Designing a minibinder for a leucine-rich repeat protein from Malus

A methionine on a short helix, surrounded by leucines and close to the edge of a strand, marks the site considered here. The target is a leucine-rich repeat-containing N-terminal plant-type domain-containing protein from Malus, the apple genus, and the sequence may cover just one domain. All structures here are modelled, and the effects on binding are estimates that no experiment has tested.

Target sequence: MSSNHFHGPIPSSFFMHAWNLTSFNVSNNAFSRYIPSSICLHSNPLIKVLDFSSNQFSGNIYHGFGRCSKLQIFHAGHNNLSGLFPEDIYNATKLEEVAVPLNSLYGGISHKIVNLTNLAILDLSFNQLSAVIPHGLGKLSRLKIVKLDFNILQGSLPQSLMNCTSLVELRLGQNNLE

Starting binder, 77 residues: SAFKELVSIFKEELKKYPDLTIEEYEDGESKIVIKSAGNKIMQVFLSGGDVRLYNFAKNEEDKKRFRKLFAKFLKFI

In silico complex, binder last:
């Protein structure tokens, strides 16, 4: 599905097979409308990888992705997504990578991000995220890459980030930090 | 400037670690490079629109030094 000339909404028939899949990758197409959280709609979803990146998806990221309890990778960068980052995604505690750069997301980064104890990559760059960076971010000891540049984040950087001993790269430019 | 202030902060901290060296560059990108025995352990880009930090420390001694310098960076930023 990735890197093709598909366009329009993702056909609903694709979800008939989602219960078997460990990976759903539709990146580098012209898909539009909402990214489908319904792919996580069954009693035991096996999905580890969701990649919606580089499409024309729009609207909000709706609740439901937290039901994918085995989810490790959520990529949805380079789209026209807007609204708040969904609170239920923090129930997907096996997440290792959250990358949703180059969209129009707004609101704050939730303190519930501390639930993502396996998180290694957080990329929310090039959005309209606001408020302060939550203090608990430094509790995520597996963080390697944090990209939060090109937002409207405010306040001071949490000193607890010094406890992220695996950190390799930190980007914070083009914000309203003190 | 914020770049020069951070350079000064790092130079003060490096007095504790005479085997570490600091290089500063302002030709194009405003960049600080801290080395241990010729190998990078930290790289920082700092300008009006650019705030990036990279960790290259490999051994446990250099990781401790990186953490100390990183704490100074976090307090400054």
């Amino acid at each position: 599905m990735s890197s093709n000339h598909f366009h329009g909404p993702i056909p609903s028939s694709f979800f008939m097979h989602a219960w078997n899949l460990t990976s759903f990758n539709v990146s580098n197409n012209a898909f539009s409308r909402y990214i489908p959280s319904s792919i996580c709609l069954h009693s035991n979803p096996l999905i580890k990888v969701l990649d919606f990146s580089s499409n024309q998806f729009s609207g909000n990221i709706y609740h439901g992705f937290g039901r994918c309890s085995k989810l490790q990778i959520f990529h949805a960068g380079h789209n026209n997504l807007s609204g708040l980052f969904p609170e239920d995604i923090y129930n997907a505690t096996k997440l290792e990578e959250v990358a949703v750069p180059l969209n129009s997301l707004y609101g704050g980064i939730s303190h519930k991000i501390v639930n993502l104890t396996n998180l290694a990559i957080l990329d929310l760059s090039f959005n309209q995220l606001s408020a302060v960076i939550p203090h608990g971010l430094g509790k995520l000891s597996r963080l390697k890459i944090v990209k939060l540049d090109f937002n409207i984040l405010q306040g001071s950087l949490p000193q607890s980030l010094m406890n992220c001993t695996s950190l390799v790269e930190l980007r914070l430019g083009q914000n309203n930090l003190e | 400037s914020a770049f020069k202030e951070l350079v000064s902060i790092f130079k003060e901290e490096l007095k504790k670690y005479p085997d570490l060296t600091i290089e500063e560059y302002e030709d194009g990108e405003s960049k600080i490079v801290i080395k241990s025995a010729g190998n990078k352990i930290m790289q920082v880009f700092l300008s009006g629109g650019d705030v990036r930090l990279y960790n290259f420390a490999k051994n446990e001694e250099d990781k401790k030094r990186f953490r100390k310098l990183f704490a100074k960076f976090l307090k400054f930023i």

The methionine is target M162. In the starting model, the binder's second helix lies over it and its neighbours L157, L161, L167 and L170. The binder's fourth strand runs alongside the target, with binder V51, L53 and N55 making backbone hydrogen bonds to target L172, L170 and V168, respectively. Each mutant is compared with the working design, the best so far, which is initially the starting binder.

Problem. In a word or two, what is the predicted binding consequence of V51A?

Solution. A large decline. Binder V51, on the fourth strand, rests against target L172 and G173. Alanine keeps the backbone hydrogen bond to L172 but loses that side-chain contact. Strand pairing alone is apparently not enough here, and valine's branched side chain probably helps seal this end of the interface.

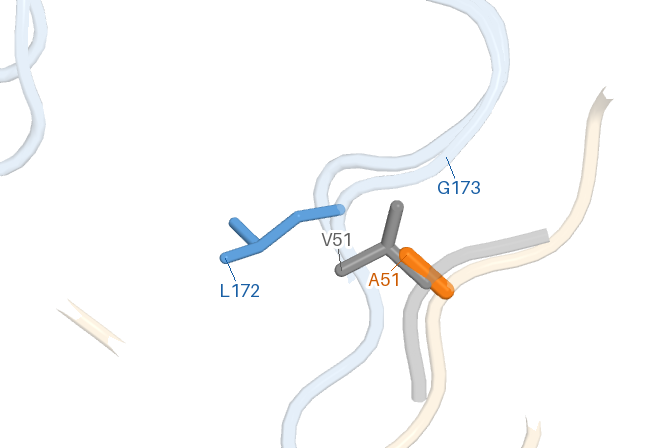
V51A beside target L172 and G173, with the old side chain in gray, the new one in orange and target residues in blue. Throughout, dashed lines are the polar contacts of just the one model drawn; the text goes by what most predictions agree on, which may be fewer bonds.

Problem. Could you tell me whether F70L is expected to lose or gain affinity relative to the working design?

Solution. It loses predicted affinity. From the second helix, binder F70 reaches target L161, M162, L167 and L170, whereas leucine reaches only M162. Binder R67 gains a contact with M162, without making up the difference. Leucine is hydrophobic too, but seems too small to cover the patch that the ring spans.

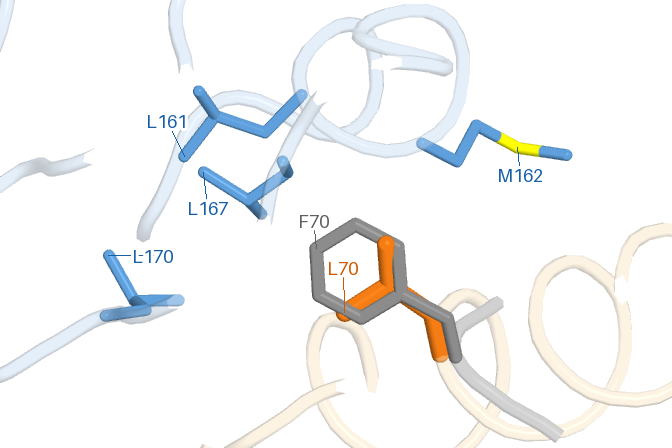
F70L among target L161, M162, L167 and L170.

Problem. How would you characterise the modelled impact of R52S on the bound state?

Solution. The modelled bound state is greatly destabilised. Binder R52, on the fourth strand, lies against target R171, so removing one of these neighbouring positive charges might seem helpful. Yet the serine mutant cannot be placed reliably on the target. Arginine may supply contact or support for the strand that outweighs any repulsion.

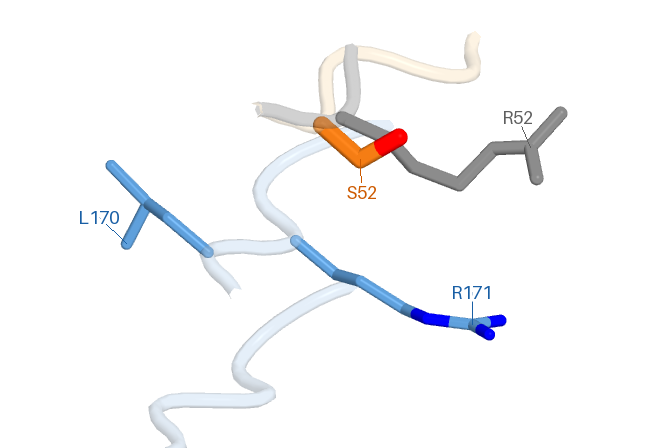
R52S near target L170 and R171, with the mutant laid onto the earlier design's pose.

Problem. If we make A71P, do we lose predicted affinity?

Solution. Yes, it falls steeply. Binder A71 sits in the second helix and touches target M162, while the proline mutant has no dependable binding position. Proline lacks the backbone hydrogen needed for helical bonding, so it probably distorts the helix just where it meets the target.

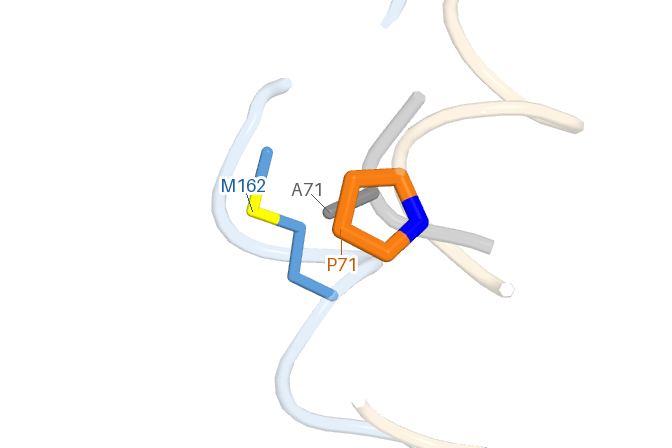
A71P next to target M162.

Problem. Is the binder expected to bind better with R52A?

Solution. No, the prediction is much worse. Alanine still touches target R171, and the like-charge pairing is gone. Elsewhere, binder R67 gains a hydrogen bond to the backbone of target M162, and binder K75 meets target Q159. These contacts do not explain the decline, though with the serine result it suggests that a small side chain cannot replace this arginine.

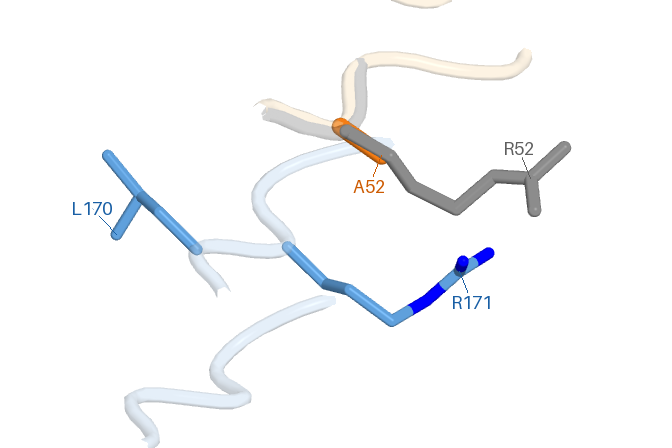
R52A near target L170 and R171.

Problem. In brief, what does L74K do to predicted binding?

Solution. It brings a large decline. Binder L74, on the second helix, nestles against target L157, L161 and M162 and makes a backbone hydrogen bond to Q159. With lysine, the modelled arrangement becomes uncertain. A charged group is costly to bury among oily side chains, so lysine is probably a poor match for a spot that leucine fits well.

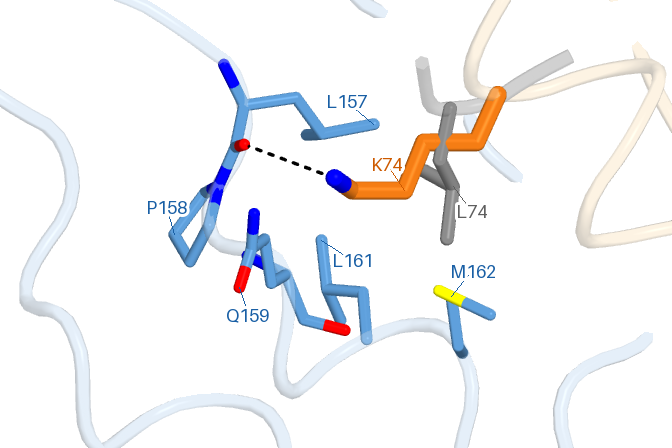
L74K beside target L157, P158, Q159, L161 and M162.

Problem. Would you say that L74Y is predicted to lose or gain affinity?

Solution. It loses a great deal of predicted affinity. Tyrosine offers ample nonpolar surface to target L157, L161 and M162, yet no convincing complex emerges. Its rigid ring and polar tip may be hard to accommodate in the space leucine occupies, which suggests that shape matters as well as charge.

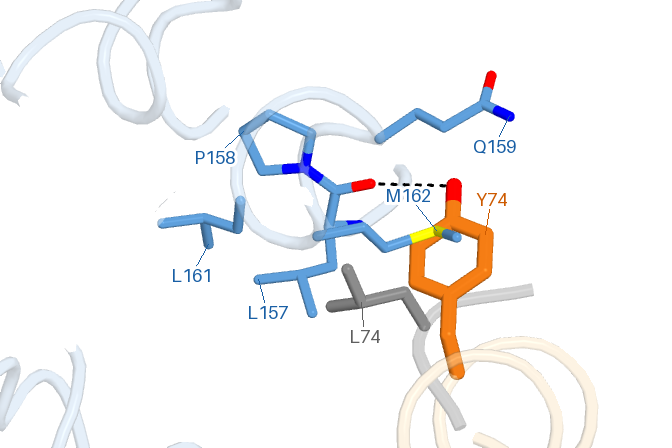
L74Y beside target L157, P158, Q159, L161 and M162.

Problem. How does R52Y affect the modelled bound state?

Solution. It is strongly destabilised in the prediction. Tyrosine could in principle stack against target R171 as the binder's arginine does, but this mutant finds no reliable placement. Bulk alone is therefore no substitute. Arginine's particular length, flexibility or charge may matter, although the contacts cannot say which.

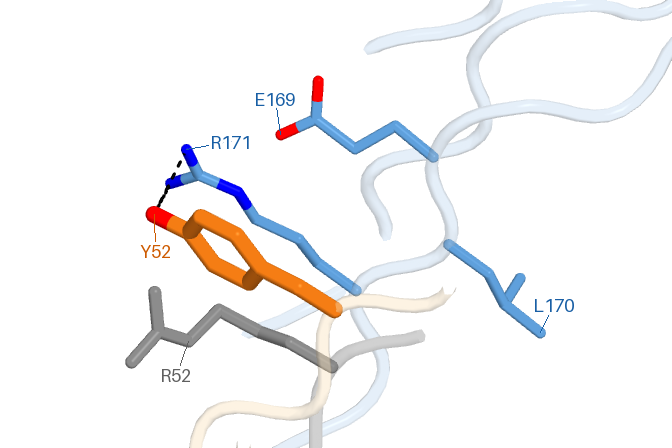
R52Y alongside target E169, L170 and R171.

Problem. Does Y54H cost us predicted affinity?

Solution. Yes, a great deal. Binder Y54, on the fourth strand, lies against target E169 and hydrogen-bonds to it. Histidine keeps the contact but not the bond. The shorter side chain probably cannot match tyrosine's reach, and its smaller ring may also cover less surface.

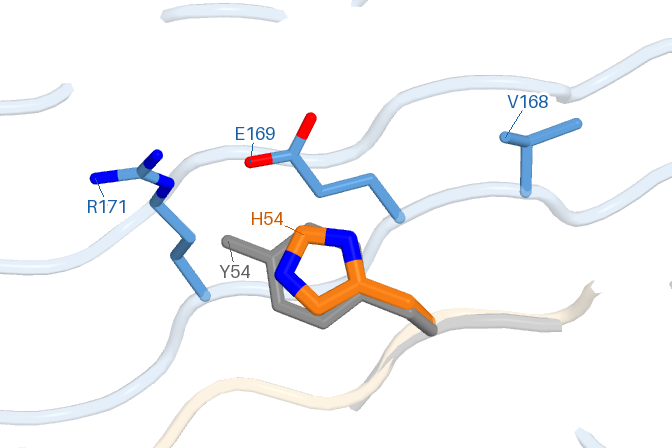
Y54H near target V168, E169 and R171.

Problem. Should we expect better binding with I77M?

Solution. Yes, predicted binding is better. Binder position 77 is the last residue, in the loop after the second helix, and both side chains touch target L157. No new partner explains the gain, though the longer, more flexible methionine may settle more comfortably against that leucine. I77M is carried into the working design.

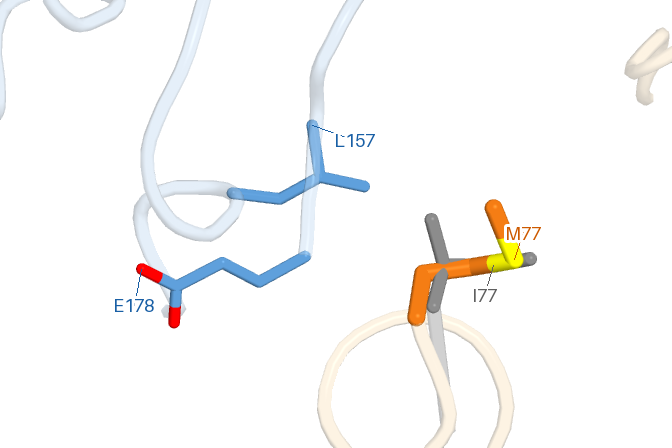
I77M near target L157 and E178.

Problem. In a word or two, what is the predicted consequence of L46Y for binding?

Solution. Improvement. Binder position 46 lies on the third strand, and neither leucine nor tyrosine makes lasting contact with the target. The interface offers no direct explanation, but tyrosine suits strands and might steady the binder's own sheet. L46Y joins I77M in the working design.

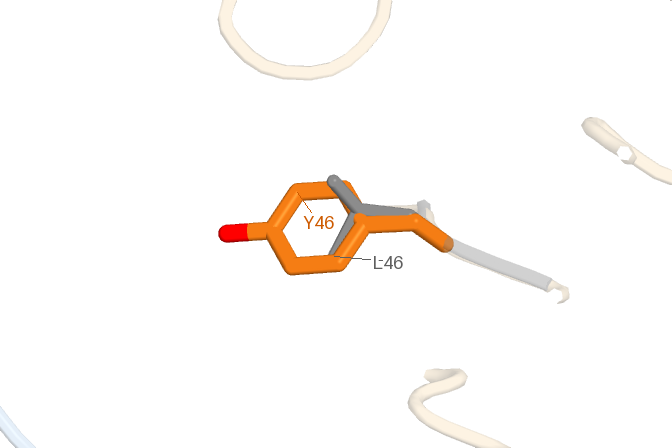
L46Y, with no target residue close enough to be drawn.

Problem. Can you tell whether L74N loses or gains predicted affinity against this working design?

Solution. It loses predicted affinity by a wide margin. Binder L74 now contacts target L157, Q159, L161 and M162. Asparagine retains only L157 and adds a hydrogen bond to the backbone of P158. Binder R67, which in the working design touches target M162 and hydrogen-bonds to its backbone and to N163, loses all of those interactions. The new polar bond seems a poor exchange for leucine's hydrophobic fit.

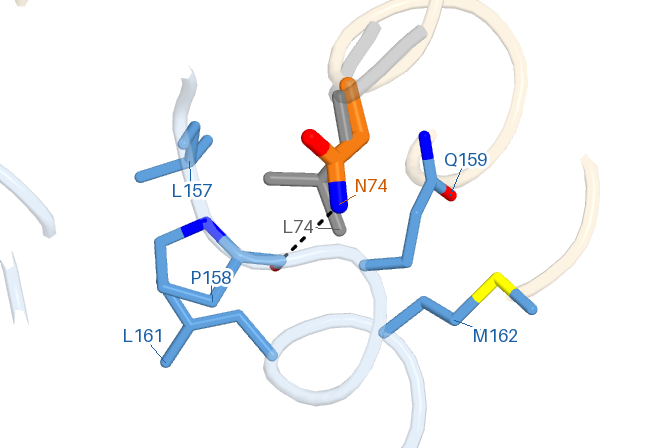
L74N beside target L157, P158, Q159, L161 and M162.

Problem. What impact would you expect L74F to have on the modelled bound state?

Solution. It is greatly destabilised in the model. Phenylalanine touches target L157, P158, Q159 and M162, but misses L161. Binder R67 again lets go of M162 and N163, this time meeting target T165. Even a purely hydrophobic ring seems to shift how the helix sits. Together, the mutants at position 74 point to a need for leucine's size and shape as well as its nonpolar character.

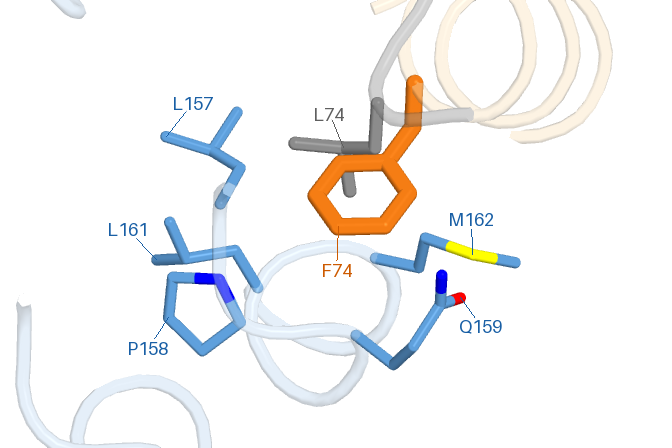
L74F beside target L157, P158, Q159, L161 and M162.

Problem. If we make Q43L, is affinity predicted to drop?

Solution. Yes, predicted affinity drops sharply. Binder Q43, on the third strand, has no persistent contact with the target, yet the leucine mutant has no trustworthy docked arrangement. Interface contacts cannot account for this. The polar glutamine may help maintain the sheet that presents the fourth strand.

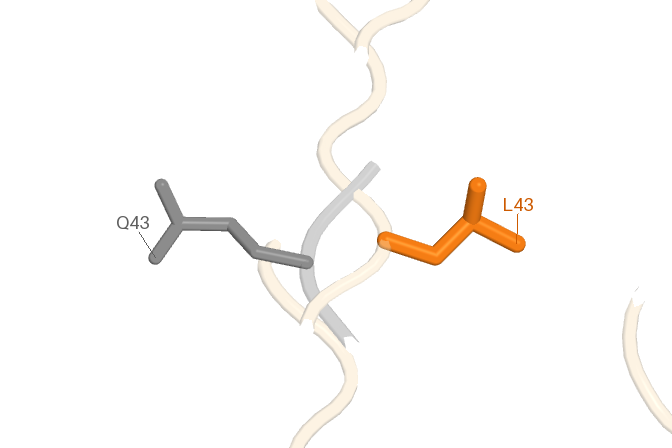
Q43L, with no target residue near enough to appear.

Problem. Is the binder predicted to hold the target better with R67E?

Solution. No, the prediction is far worse. From the second helix, binder R67 lies against target M162 and hydrogen-bonds to its backbone and to N163. Glutamate only grazes target T165, and binder A71 also loses touch with M162. Shorter and negatively charged, glutamate cannot donate hydrogen bonds as arginine does, which probably loosens this part of the helix from the target.

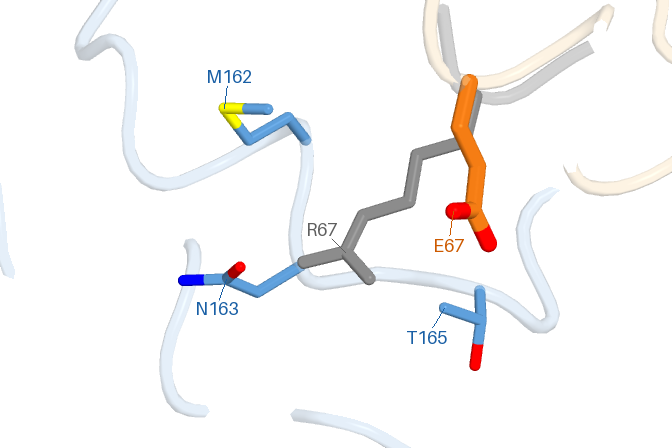
R67E near target M162, N163 and T165.

Problem. In a word or two, how does predicted binding respond to K75L?

Solution. Decline. Binder K75, on the second helix, only brushes target Q159, while leucine makes fuller contact with it. The contacts thus leave the result unexplained. A charged side chain may simply suit this probably exposed edge better than an oily one beside a polar glutamine.

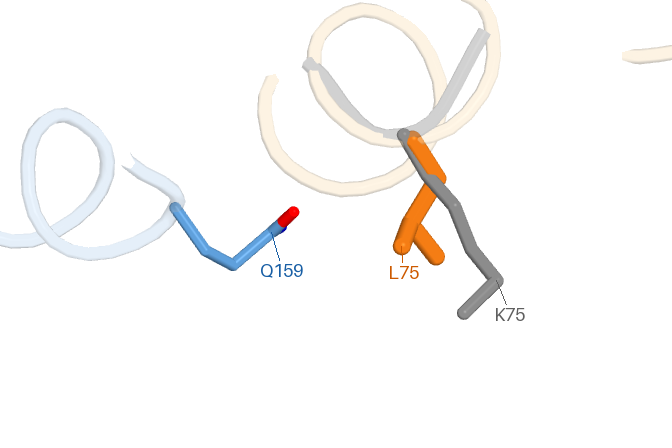
K75L next to target Q159.

The best design overall carries L46Y/I77M. Its predicted binding is far better than that of the starting binder, and its interface is modelled with confidence.

Final binder: SAFKELVSIFKEELKKYPDLTIEEYEDGESKIVIKSAGNKIMQVFYSGGDVRLYNFAKNEEDKKRFRKLFAKFLKFM

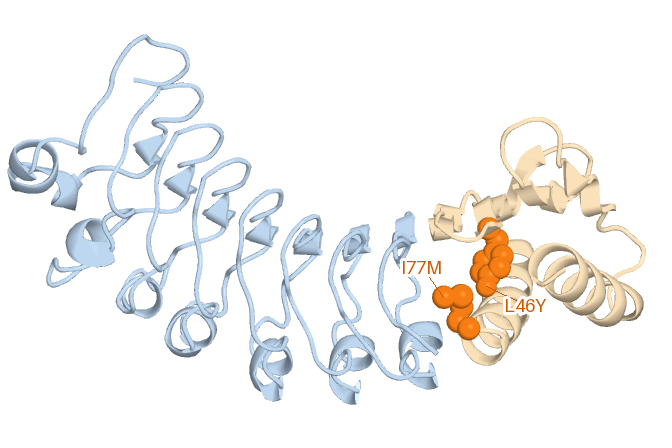
The whole final complex, with the target in pale blue, the binder in pale orange and the side chains changed by L46Y/I77M as orange spheres.

For this target, the predictions favor a paired strand with a closely fitted helix beside it. Binder V51, L53 and N55 supply the backbone pairing, and valine's branched side chain covers target L172 and G173. Arginine is preferred at binder position 52 despite neighbouring target R171. Tyrosine is preferred at 54, against target E169, although the final model lacks their hydrogen bond, so the ring's contact may be what counts.

Around target M162, the predictions favor a broad aromatic ring at binder position 70, a helix-friendly alanine at 71, leucine at 74 and a long hydrogen-bond donor, arginine, at 67. Flexible methionine at 77 suits target L157. With little or no direct contact, tyrosine at 46, glutamine at 43 and lysine at 75 are also preferred. The changes to avoid, by these predictions, are smaller side chains at 51, 54 or 70, small or aromatic ones at 52, proline at 71, charged, polar or aromatic residues at 74, a negative charge at 67, and leucine at 43 or 75.